# Shaping a nanobody against acetyl-coenzyme A synthetase

The surface this nanobody covers is a short helix and its flanking loops on acetyl-coenzyme A synthetase from Mycolicibacterium. The helix exposes a leucine, a tyrosine and several small residues, with acidic side chains at one end and arginines in the loop beyond the other.

Target sequence: MSALLTAHWNTVTGALWVKCTSSGDVIADVNGVVDELGAYAALTSAGFSRRANWLIVPGAPHLRSLDVTRTA

Starting nanobody: QVQLVESGGGLVQAGGSLRLSCGASGTSVTILAVGWYRQASGKQRELVASILLDGSTDYADSVKGRFTISRDNAKNTVYLQMNSLKPEDTAVYYCKAYLLIGGGVYGYWGQGTQVTVSS

A model of the two together, with the target as the first chain:
Amino acid sequence: MSALLTAHWNTVTGALWVKCTSSGDVIADVNGVVDELGAYAALTSAGFSRRANWLIVPGAPHLRSLDVTRTA
Amino acid sequence: QVQLVESGGGLVQAGGSLRLSCGASGTSVTILAVGWYRQASGKQRELVASILLDGSTDYADSVKGRFTISRDNAKNTVYLQMNSLKPEDTAVYYCKAYLLIGGGVYGYWGQGTQVTVSS
């Protein structure tokens, strides 16, 4: 449908990045993200809107993923 | 200097309602995200509701259908309408806001407001 973008957040390191799902290219990254609300704030500030809720990455309890779109 | 001010807490009987307010004082800021958290005595602070700049909301399962978060951008204020209150909702409620200030993103906590629900 649309180009699929996925945000990833490492809750231990505070790193957050946005990846194009098909290419694997990282198109944004942010450091210092300390909580879930802050993760949403960082995405909003970088021009992305959430499409779903954060999911725990299977096998990686400190990693979160979230489908996003660019904000119109 | 930015401050978050909560208000609207108090004592209410089970089944009652309260509306909490979280207002950002200060100069021109954009509210990127606001969350209402609560902390009952002896428990961890938990997120109960959030609202983003795009208007999207999310709720903890324990409050879905009873609590509604909303924002009034003109007043730089976020509200938590709490209906059908239960004794289990008794806690100190805190707002946390992430604000865009001069191109930077900063998180601020409010001071907390007590909500007590008697049976």
């Amino acid at each position: 449908m649309s180009a699929l973008l996925t945000a990833h957040w490492n809750t231990v390191t505070g790193a957050l990045w946005v990846k194009c799902t098909s290419s694997g290219d990282v198109i944004a990254d942010v450091n210092g993200v300390v909580d879930e609300l802050g993760a949403y704030a960082a995405l909003t500030s970088a021009g992305f809107s959430r499409r779903a809720n954060w999911l725990i990455v299977p096998g990686a309890p400190h990693l979160r993923s979230l489908d996003v779109t660019r904000t119109a | 200097q930015v401050q978050l001010v909560e208000s609207g807490g108090g004592l209410v009987q089970a089944g009652g309602s309260l509306r909490l307010s979280c207002g950002a004082s200060g100069t021109s800021v954009t509210i990127l995200a606001v969350g209402w958290y609560r902390q009952a005595s002896g428990k961890q602070r938990e997120l109960v509701a959030s609202i983003l700049l795009d208007g999207s909301t999310d709720y903890a399962d324990s409050v879905k259908g009873r609590f509604t978060i909303s924002r009034d951008n003109a007043k730089n204020t976020v509200y938590l309408q709490m209906n059908s209150l239960k004794p289990e909702d008794t806690a100190v409620y805190y707002c946390k806001a992430y604000l865009l200030i001069g191109g930077g993103v900063y998180g601020y906590w409010g001071q907390g407001t007590q909500v007590t629900v008697s049976s």

Every structure and binding outcome here is a computed prediction, not a measurement. Residues are numbered sequentially along each chain, not by an antibody scheme.

At the start, the binder's CDR1 loop rests Leu32 and Ala33 on the helix. In CDR2, Leu52 meets target Tyr40 and Arg50, while in CDR3, Lys96 and Tyr98 engage target Asp35 and Leu37. Each design mutates the current lead, the best sequence so far.

## L32W+K96L+Y98K

Problem: Is predicted binding gained or reduced with L32W+K96L+Y98K?

Solution: Sharply reduced, so the starting design stays. The variant cannot be placed reliably. It gives up the Lys96 salt bridge and Tyr98 hydrogen bond to target Asp35 and adds bulk beside target Ala41 and Ser45, any of which could hurt.

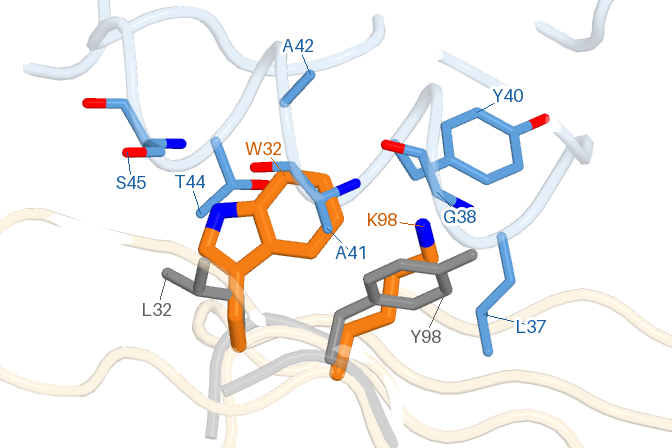
Y98K and L32W overlaid on the earlier pose, with old side chains gray, new ones orange and target residues, including Leu37, Ala41 and Ser45, blue. Dashes in these pictures mark polar contacts in a single prediction; the description keeps to bonds found in a majority of the models.

## S56W+D58M+G103S

Problem: If S56W+D58M+G103S were the only difference from the current lead, would binding remain the same?

Solution: No, it is predicted to increase, and all three mutations carry forward. In CDR2, Trp56 trades serine's hydrogen bond to target Arg50 for packing against Tyr40 and Arg50. Met58 only grazes target Tyr40 but removes a negative charge near Glu36. More buried surface and less repulsion plausibly outweigh some lost CDR1 packing. Binder position 103 has no lasting contact either way.

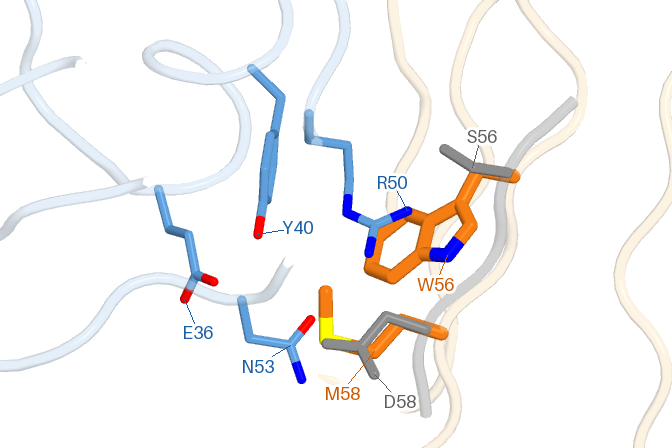
S56W and D58M beside target Glu36, Tyr40, Arg50 and Asn53.

## I31E+A33F+W56Y+V105I

Problem: Does I31E+A33F+W56Y+V105I reduce the binder's affinity for the target?

Solution: No, predicted affinity rises, making this the current lead. Where binder Ala33 reached only target Leu37, Phe33 also covers Ala41 and Thr44. In CDR3, Ile105 settles against target Ala42 and Ser45, where valine merely skimmed the helix. Tyr56 moves to target Arg51, and Glu31, like the isoleucine before it, stays off the interface.

The pose also shifts. Binder framework residue Tyr37 gains hydrogen bonds to target Asp35 and the Leu37 backbone, while binder Leu32 and Leu53 lose helix contacts. No single mutation can take the credit.

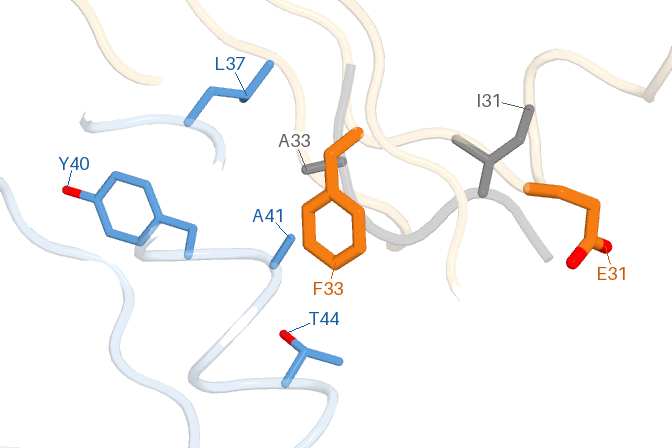
A33F and I31E with target Leu37, Tyr40, Ala41 and Thr44.

## G35D+L52F

Problem: Does G35D+L52F strengthen how the binder holds onto the target?

Solution: No, modelled binding gets far weaker, with no dependable pose, and the pair is dropped. Binder Gly35 lies just against target Leu37, so aspartate might bury a charge there. Phenylalanine at binder position 52 could also crowd target Tyr40.

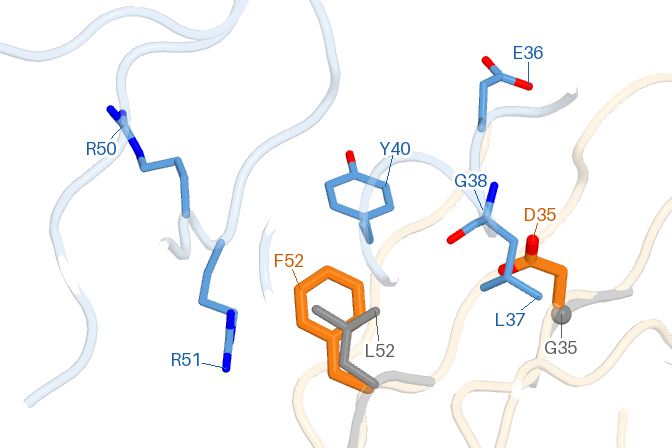
L52F and G35D overlaid on the earlier pose, near target Leu37, Tyr40 and Arg51.

## F33G+V34S+D54A

Problem: Is predicted binding gained or reduced with F33G+V34S+D54A?

Solution: Greatly reduced, so the current lead stands. No convincing complex emerges. The mutations remove the binder's Phe33 ring from the helix, its Asp54 salt bridge to target Arg51, and a valine lightly touching target Leu37. Their effects cannot be separated.

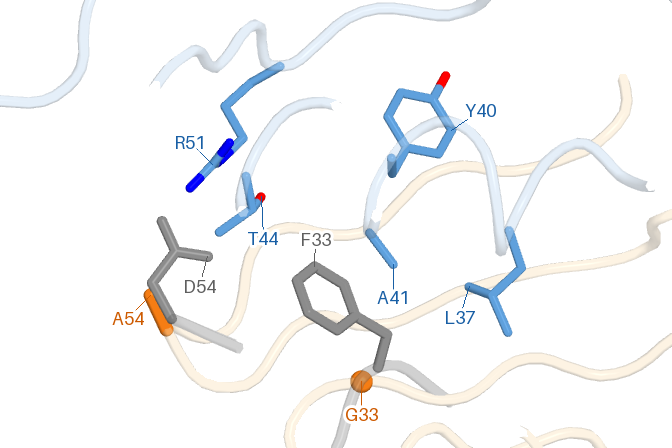
F33G and D54A overlaid on the earlier pose, near target Leu37, Ala41 and Arg51.

## F33Y+L52I+L100F

Problem: If F33Y+L52I+L100F were the only change, would binding remain the same?

Solution: No, it is predicted to fall steeply, and the design is discarded. Its placement is uncertain. Binder Phe33 and Leu100 both lie against target Ala41 and Thr44, where an added hydroxyl or larger ring may not fit. Isoleucine also reshapes a contact with target Tyr40.

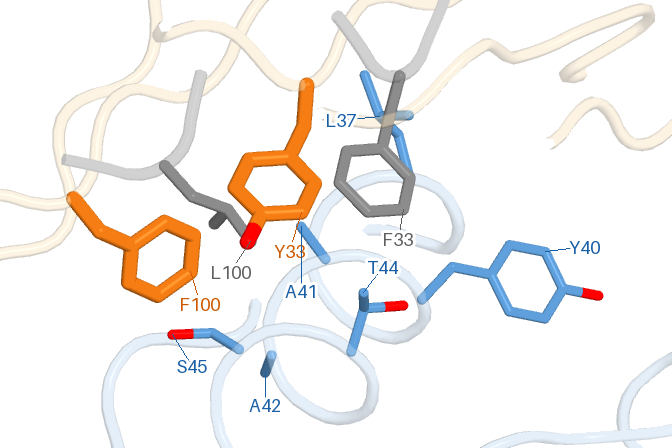
F33Y and L100F with target Leu37, Ala41, Thr44 and Ser45.

## S50L

Problem: Does S50L reduce the binder's affinity?

Solution: No, computed affinity increases, and Leu50 joins the current lead. This CDR2 serine only brushed target Leu37, whereas leucine nestles against both Leu37 and Tyr40, probably filling a hydrophobic gap. Binder Met58 also gains contact with target Asn53, although binder Tyr37 and Tyr59 lose hydrogen bonds.

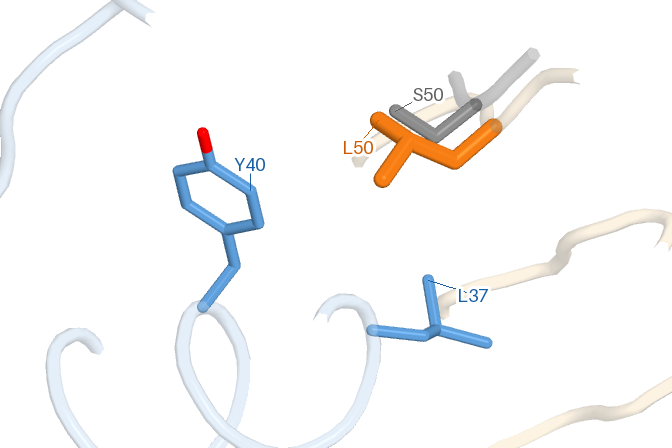
S50L beside target Leu37 and Tyr40.

## I105H

Problem: Does I105H strengthen the binder's hold?

Solution: No, predicted binding weakens, so Ile105 stays. Histidine contacts target Ala41 and Ala42 instead of Ala42 and Ser45, and binder Asp54 loses its salt bridge to target Arg51. A polar ring may suit this patch of small residues less well than an aliphatic chain.

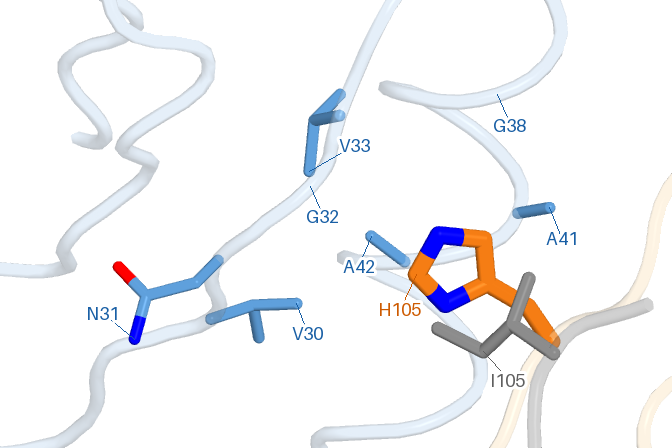
I105H near target Val30, Gly38, Ala41 and Ala42.

## L52I

Problem: Is predicted binding gained or reduced with L52I?

Solution: Neither; it is about unchanged, and the current lead keeps Leu52. Both isomers lie against target Tyr40 and Arg51, suggesting that this CDR2 position tolerates different branching.

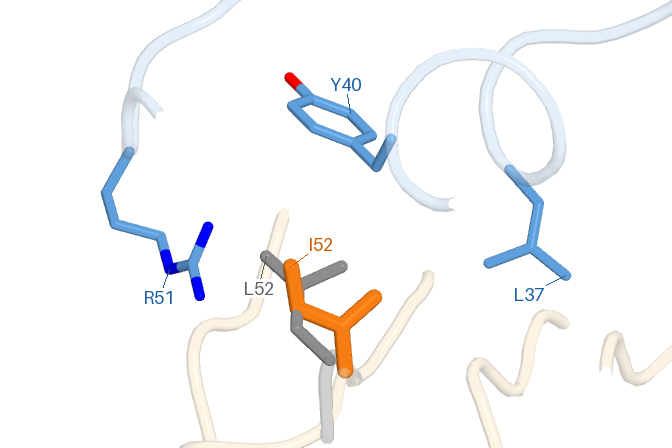
L52I beside target Leu37, Tyr40 and Arg51.

## L50Y+L100Y

Problem: With L50Y+L100Y as the only difference, would binding remain the same?

Solution: No, it is expected to drop substantially, so both leucines stay. Binder Tyr50 adds a hydrogen bond to target Glu36. Tyr100 bonds to the target's Ser45 backbone but loses packing against Ala41 and Ser45. Binder Tyr37 also loses its hold on target Leu37. The larger rings may disturb the fit more than new hydrogen bonds can repay.

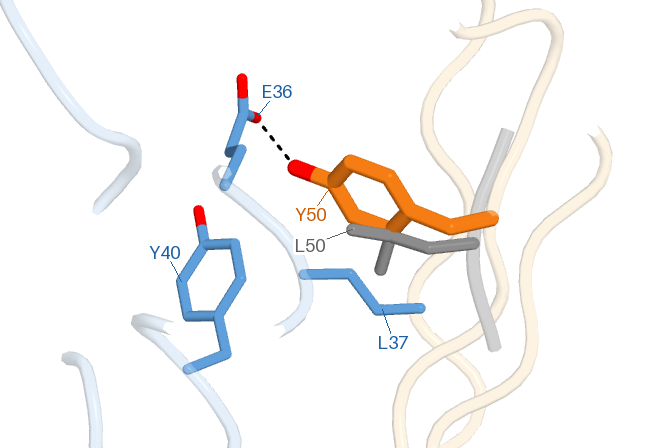
L50Y beside target Glu36, Leu37 and Tyr40.

## V34P+L52A+K96R+S103T

Problem: Does V34P+L52A+K96R+S103T reduce affinity?

Solution: Yes, predicted affinity falls sharply, and none of these is kept. Arg96 preserves the salt bridge to target Asp35, but binder Ala52 no longer reaches target Arg51, and Thr103 loses a faint contact with target Ser45. Binder Pro34 still grazes target Leu37, yet it might distort the backbone beside Phe33, which loses its own contact with that leucine.

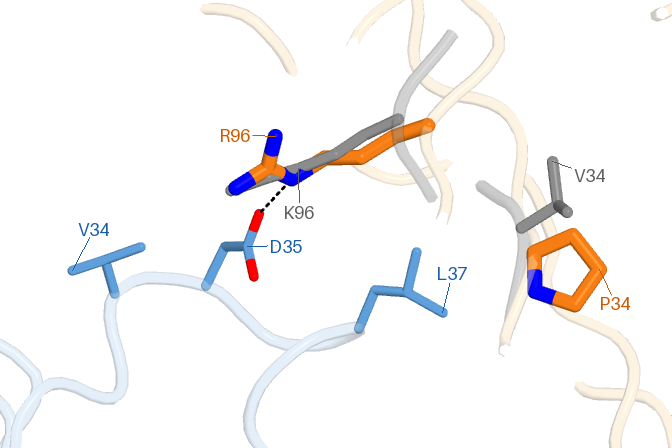
K96R and V34P with target Val34, Asp35 and Leu37.

## Y98H

Problem: Does Y98H strengthen the binder's grip?

Solution: No, modelled binding is much weaker, so Tyr98 stays. Histidine still meets target Leu37, Gly38 and Ala41, but loses both the hydrogen bond and the packing with Asp35. Tyrosine's longer reach to that carboxylate therefore appears important.

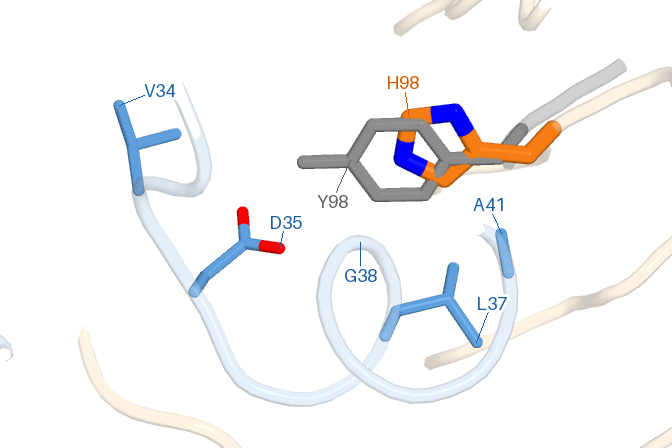
Y98H beside target Asp35, Leu37, Gly38 and Ala41.

## F33R

Problem: Is predicted binding gained or reduced with F33R?

Solution: Severely reduced, with no trustworthy pose, so Phe33 stays. Its ring covers target Leu37, Ala41 and Thr44. This largely nonpolar patch probably offers arginine little compensation for burying its charge.

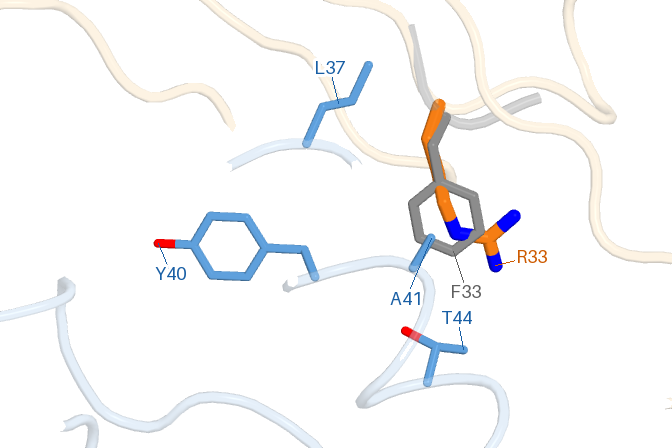
F33R with target Leu37, Tyr40, Ala41 and Thr44.

## L52S+Y98F+S103E

Problem: If only L52S+Y98F+S103E changed, would binding remain the same?

Solution: No, a large decrease is predicted, and the current lead stands. The binding geometry is unresolved. Phe98 lacks the hydroxyl that bonds to target Asp35, echoing the loss with histidine. However, shrinking binder Leu52 beside target Tyr40 and Arg51, or adding charge near target Ser45, could also contribute.

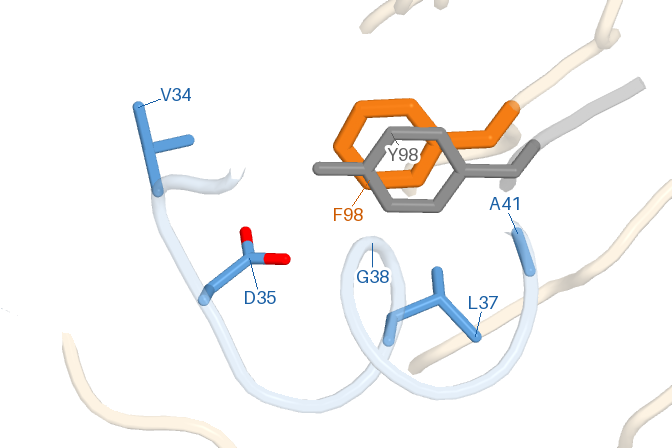
Y98F with target Asp35, Leu37, Gly38 and Ala41.

## L52I+Y56W

Problem: Does L52I+Y56W reduce the binder's affinity?

Solution: No, predicted affinity increases, and both mutations carry forward. Trp56 gives up tyrosine's hydrogen bond to the target's Arg51 backbone but spreads across its Tyr40, Arg51 and Ala52. Binder Ile52 keeps target Arg51 and leaves Tyr40, which binder Phe33 now reaches. Since L52I alone is about neutral, the broader ring likely drives the gain.

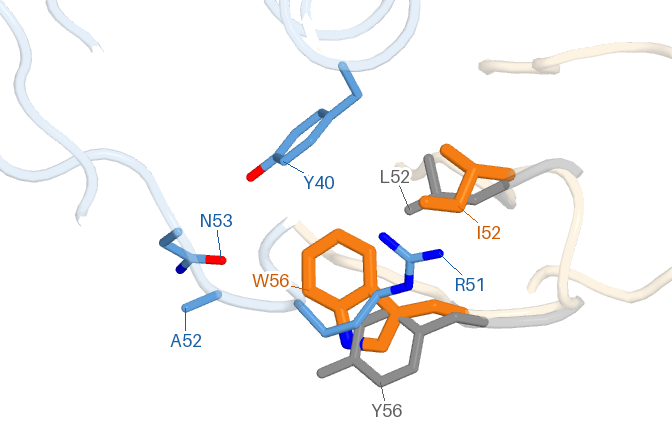
Y56W and L52I beside target Tyr40, Arg51, Ala52 and Asn53.

## F33K+G35L+L100I

Problem: Does F33K+G35L+L100I strengthen the hold on the target?

Solution: No, computed binding is far weaker, and the design is set aside. Without a reliable pose, the causes are conjecture. Binder Lys33 brings charge to the nonpolar helix face, Leu35 may crowd target Leu37, and Ile100 alters the shape facing target Ala41, Thr44 and Ser45.

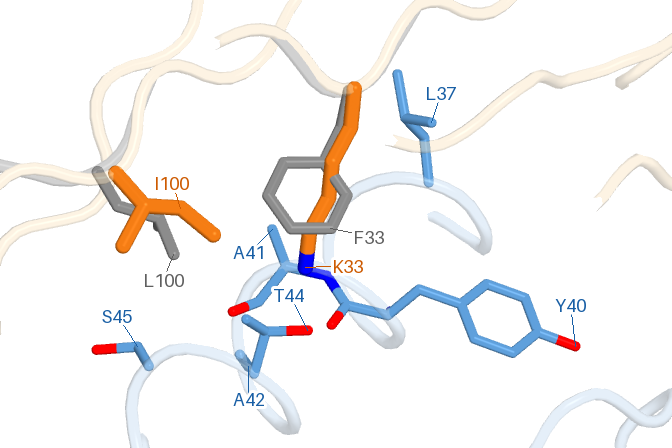
F33K and L100I overlaid on the earlier pose, near target Leu37, Ala41, Thr44 and Ser45.

## L53G+W56Y

Problem: Is predicted binding gained or reduced with L53G+W56Y?

Solution: Reduced, so neither is kept. Tyr56 retains target Arg51 and bonds to the Ala52 backbone, but loses tryptophan's packing against Tyr40 and Ala52. Binder position 53 goes from no stable contact to brushing target Arg51. The smaller ring may explain the decline, though glycine could also loosen CDR2.

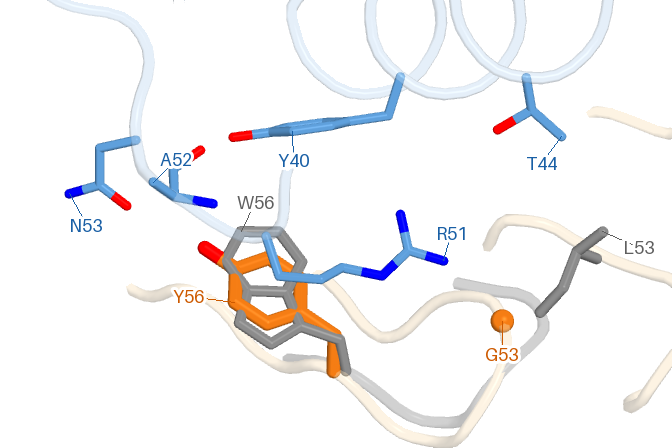
W56Y and L53G with target Tyr40, Arg51 and Ala52.

## F33I+V34T+G35S+I105N

Problem: Would binding remain the same with F33I+V34T+G35S+I105N as the only difference?

Solution: No, it is predicted to decrease greatly, leaving the current lead in place. No credible arrangement is found. The binder loses its Phe33 ring, gains polar groups near target Leu37, and offers asparagine to target Ala42 and Ser45. Together these plausibly erode its hydrophobic cover of the helix.

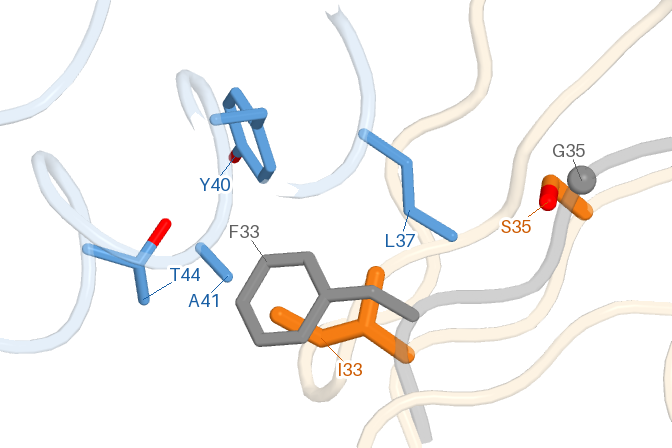
F33I and G35S with target Leu37, Tyr40, Ala41 and Thr44.

## W56D+M58D

Problem: Does W56D+M58D reduce affinity for the target?

Solution: Yes, predicted affinity decreases, and the pair is dropped. Both aspartates form salt bridges to target Arg50, but the packing of Trp56 and Met58 around target Tyr40 disappears. Binder Asp58 again sits near the target's negative Glu36, and binder Tyr37 loses its contacts with target Leu37. The new ion pairs apparently cannot cover these costs.

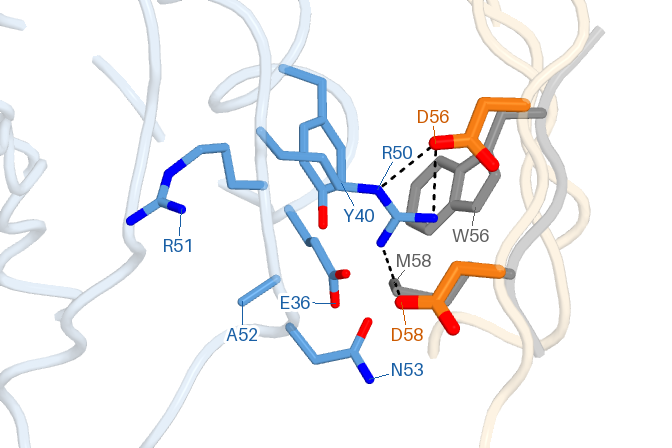
M58D and W56D beside target Glu36, Tyr40, Arg50 and Arg51.

## The resulting nanobody

The best design overall is the one formed by L52I+Y56W. It carries I31E+A33F+S50L+L52I+S56W+D58M+G103S+V105I relative to the start, has a confidently modelled interface, and is predicted to bind far better.

Final sequence: QVQLVESGGGLVQAGGSLRLSCGASGTSVTELFVGWYRQASGKQRELVALIILDGWTMYADSVKGRFTISRDNAKNTVYLQMNSLKPEDTAVYYCKAYLLIGSGIYGYWGQGTQVTVSS

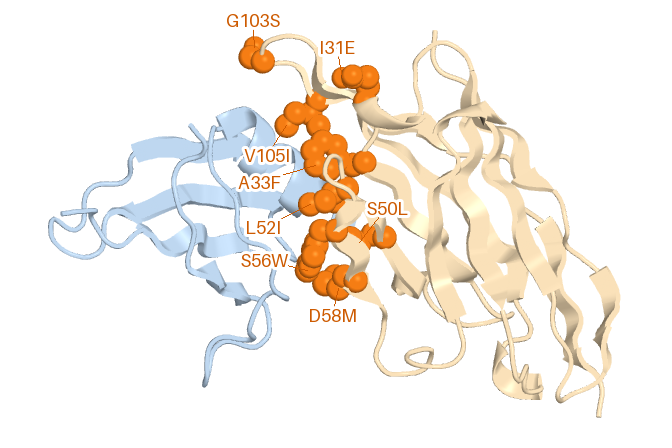
The whole final complex, with the target pale blue, the binder pale orange and side chains that differ from the start as orange spheres.

## What this target wants from a binder

The predictions favor close-fitting hydrophobic cover for the helix. Binder Phe33 and Leu50 lie over target Leu37 and Tyr40, while binder Leu100 and Ile105 cover the small residues from target Ala41 to Ser45. At the neighboring loop, they favor a broad tryptophan at binder position 56, accompanied by uncharged Met58 and either leucine or isoleucine at 52.

Polar contacts frame this core. Binder Tyr98 and Lys96 hold target Asp35, binder Tyr37 bonds to the target's Leu37 backbone, and binder Asp54 pairs with target Arg51. Of these, only Tyr98 is supported by a single mutation.

The predictions disfavor arginine at binder position 33 and histidine at 98 or 105. Combined mutations also caution, less directly, against replacing binder Val34 or Gly35, putting aromatic rings at 50 or 100, and placing an acid near target Glu36. On this surface, extra hydrogen bonds and salt bridges are not expected to make up for lost hydrophobic fit.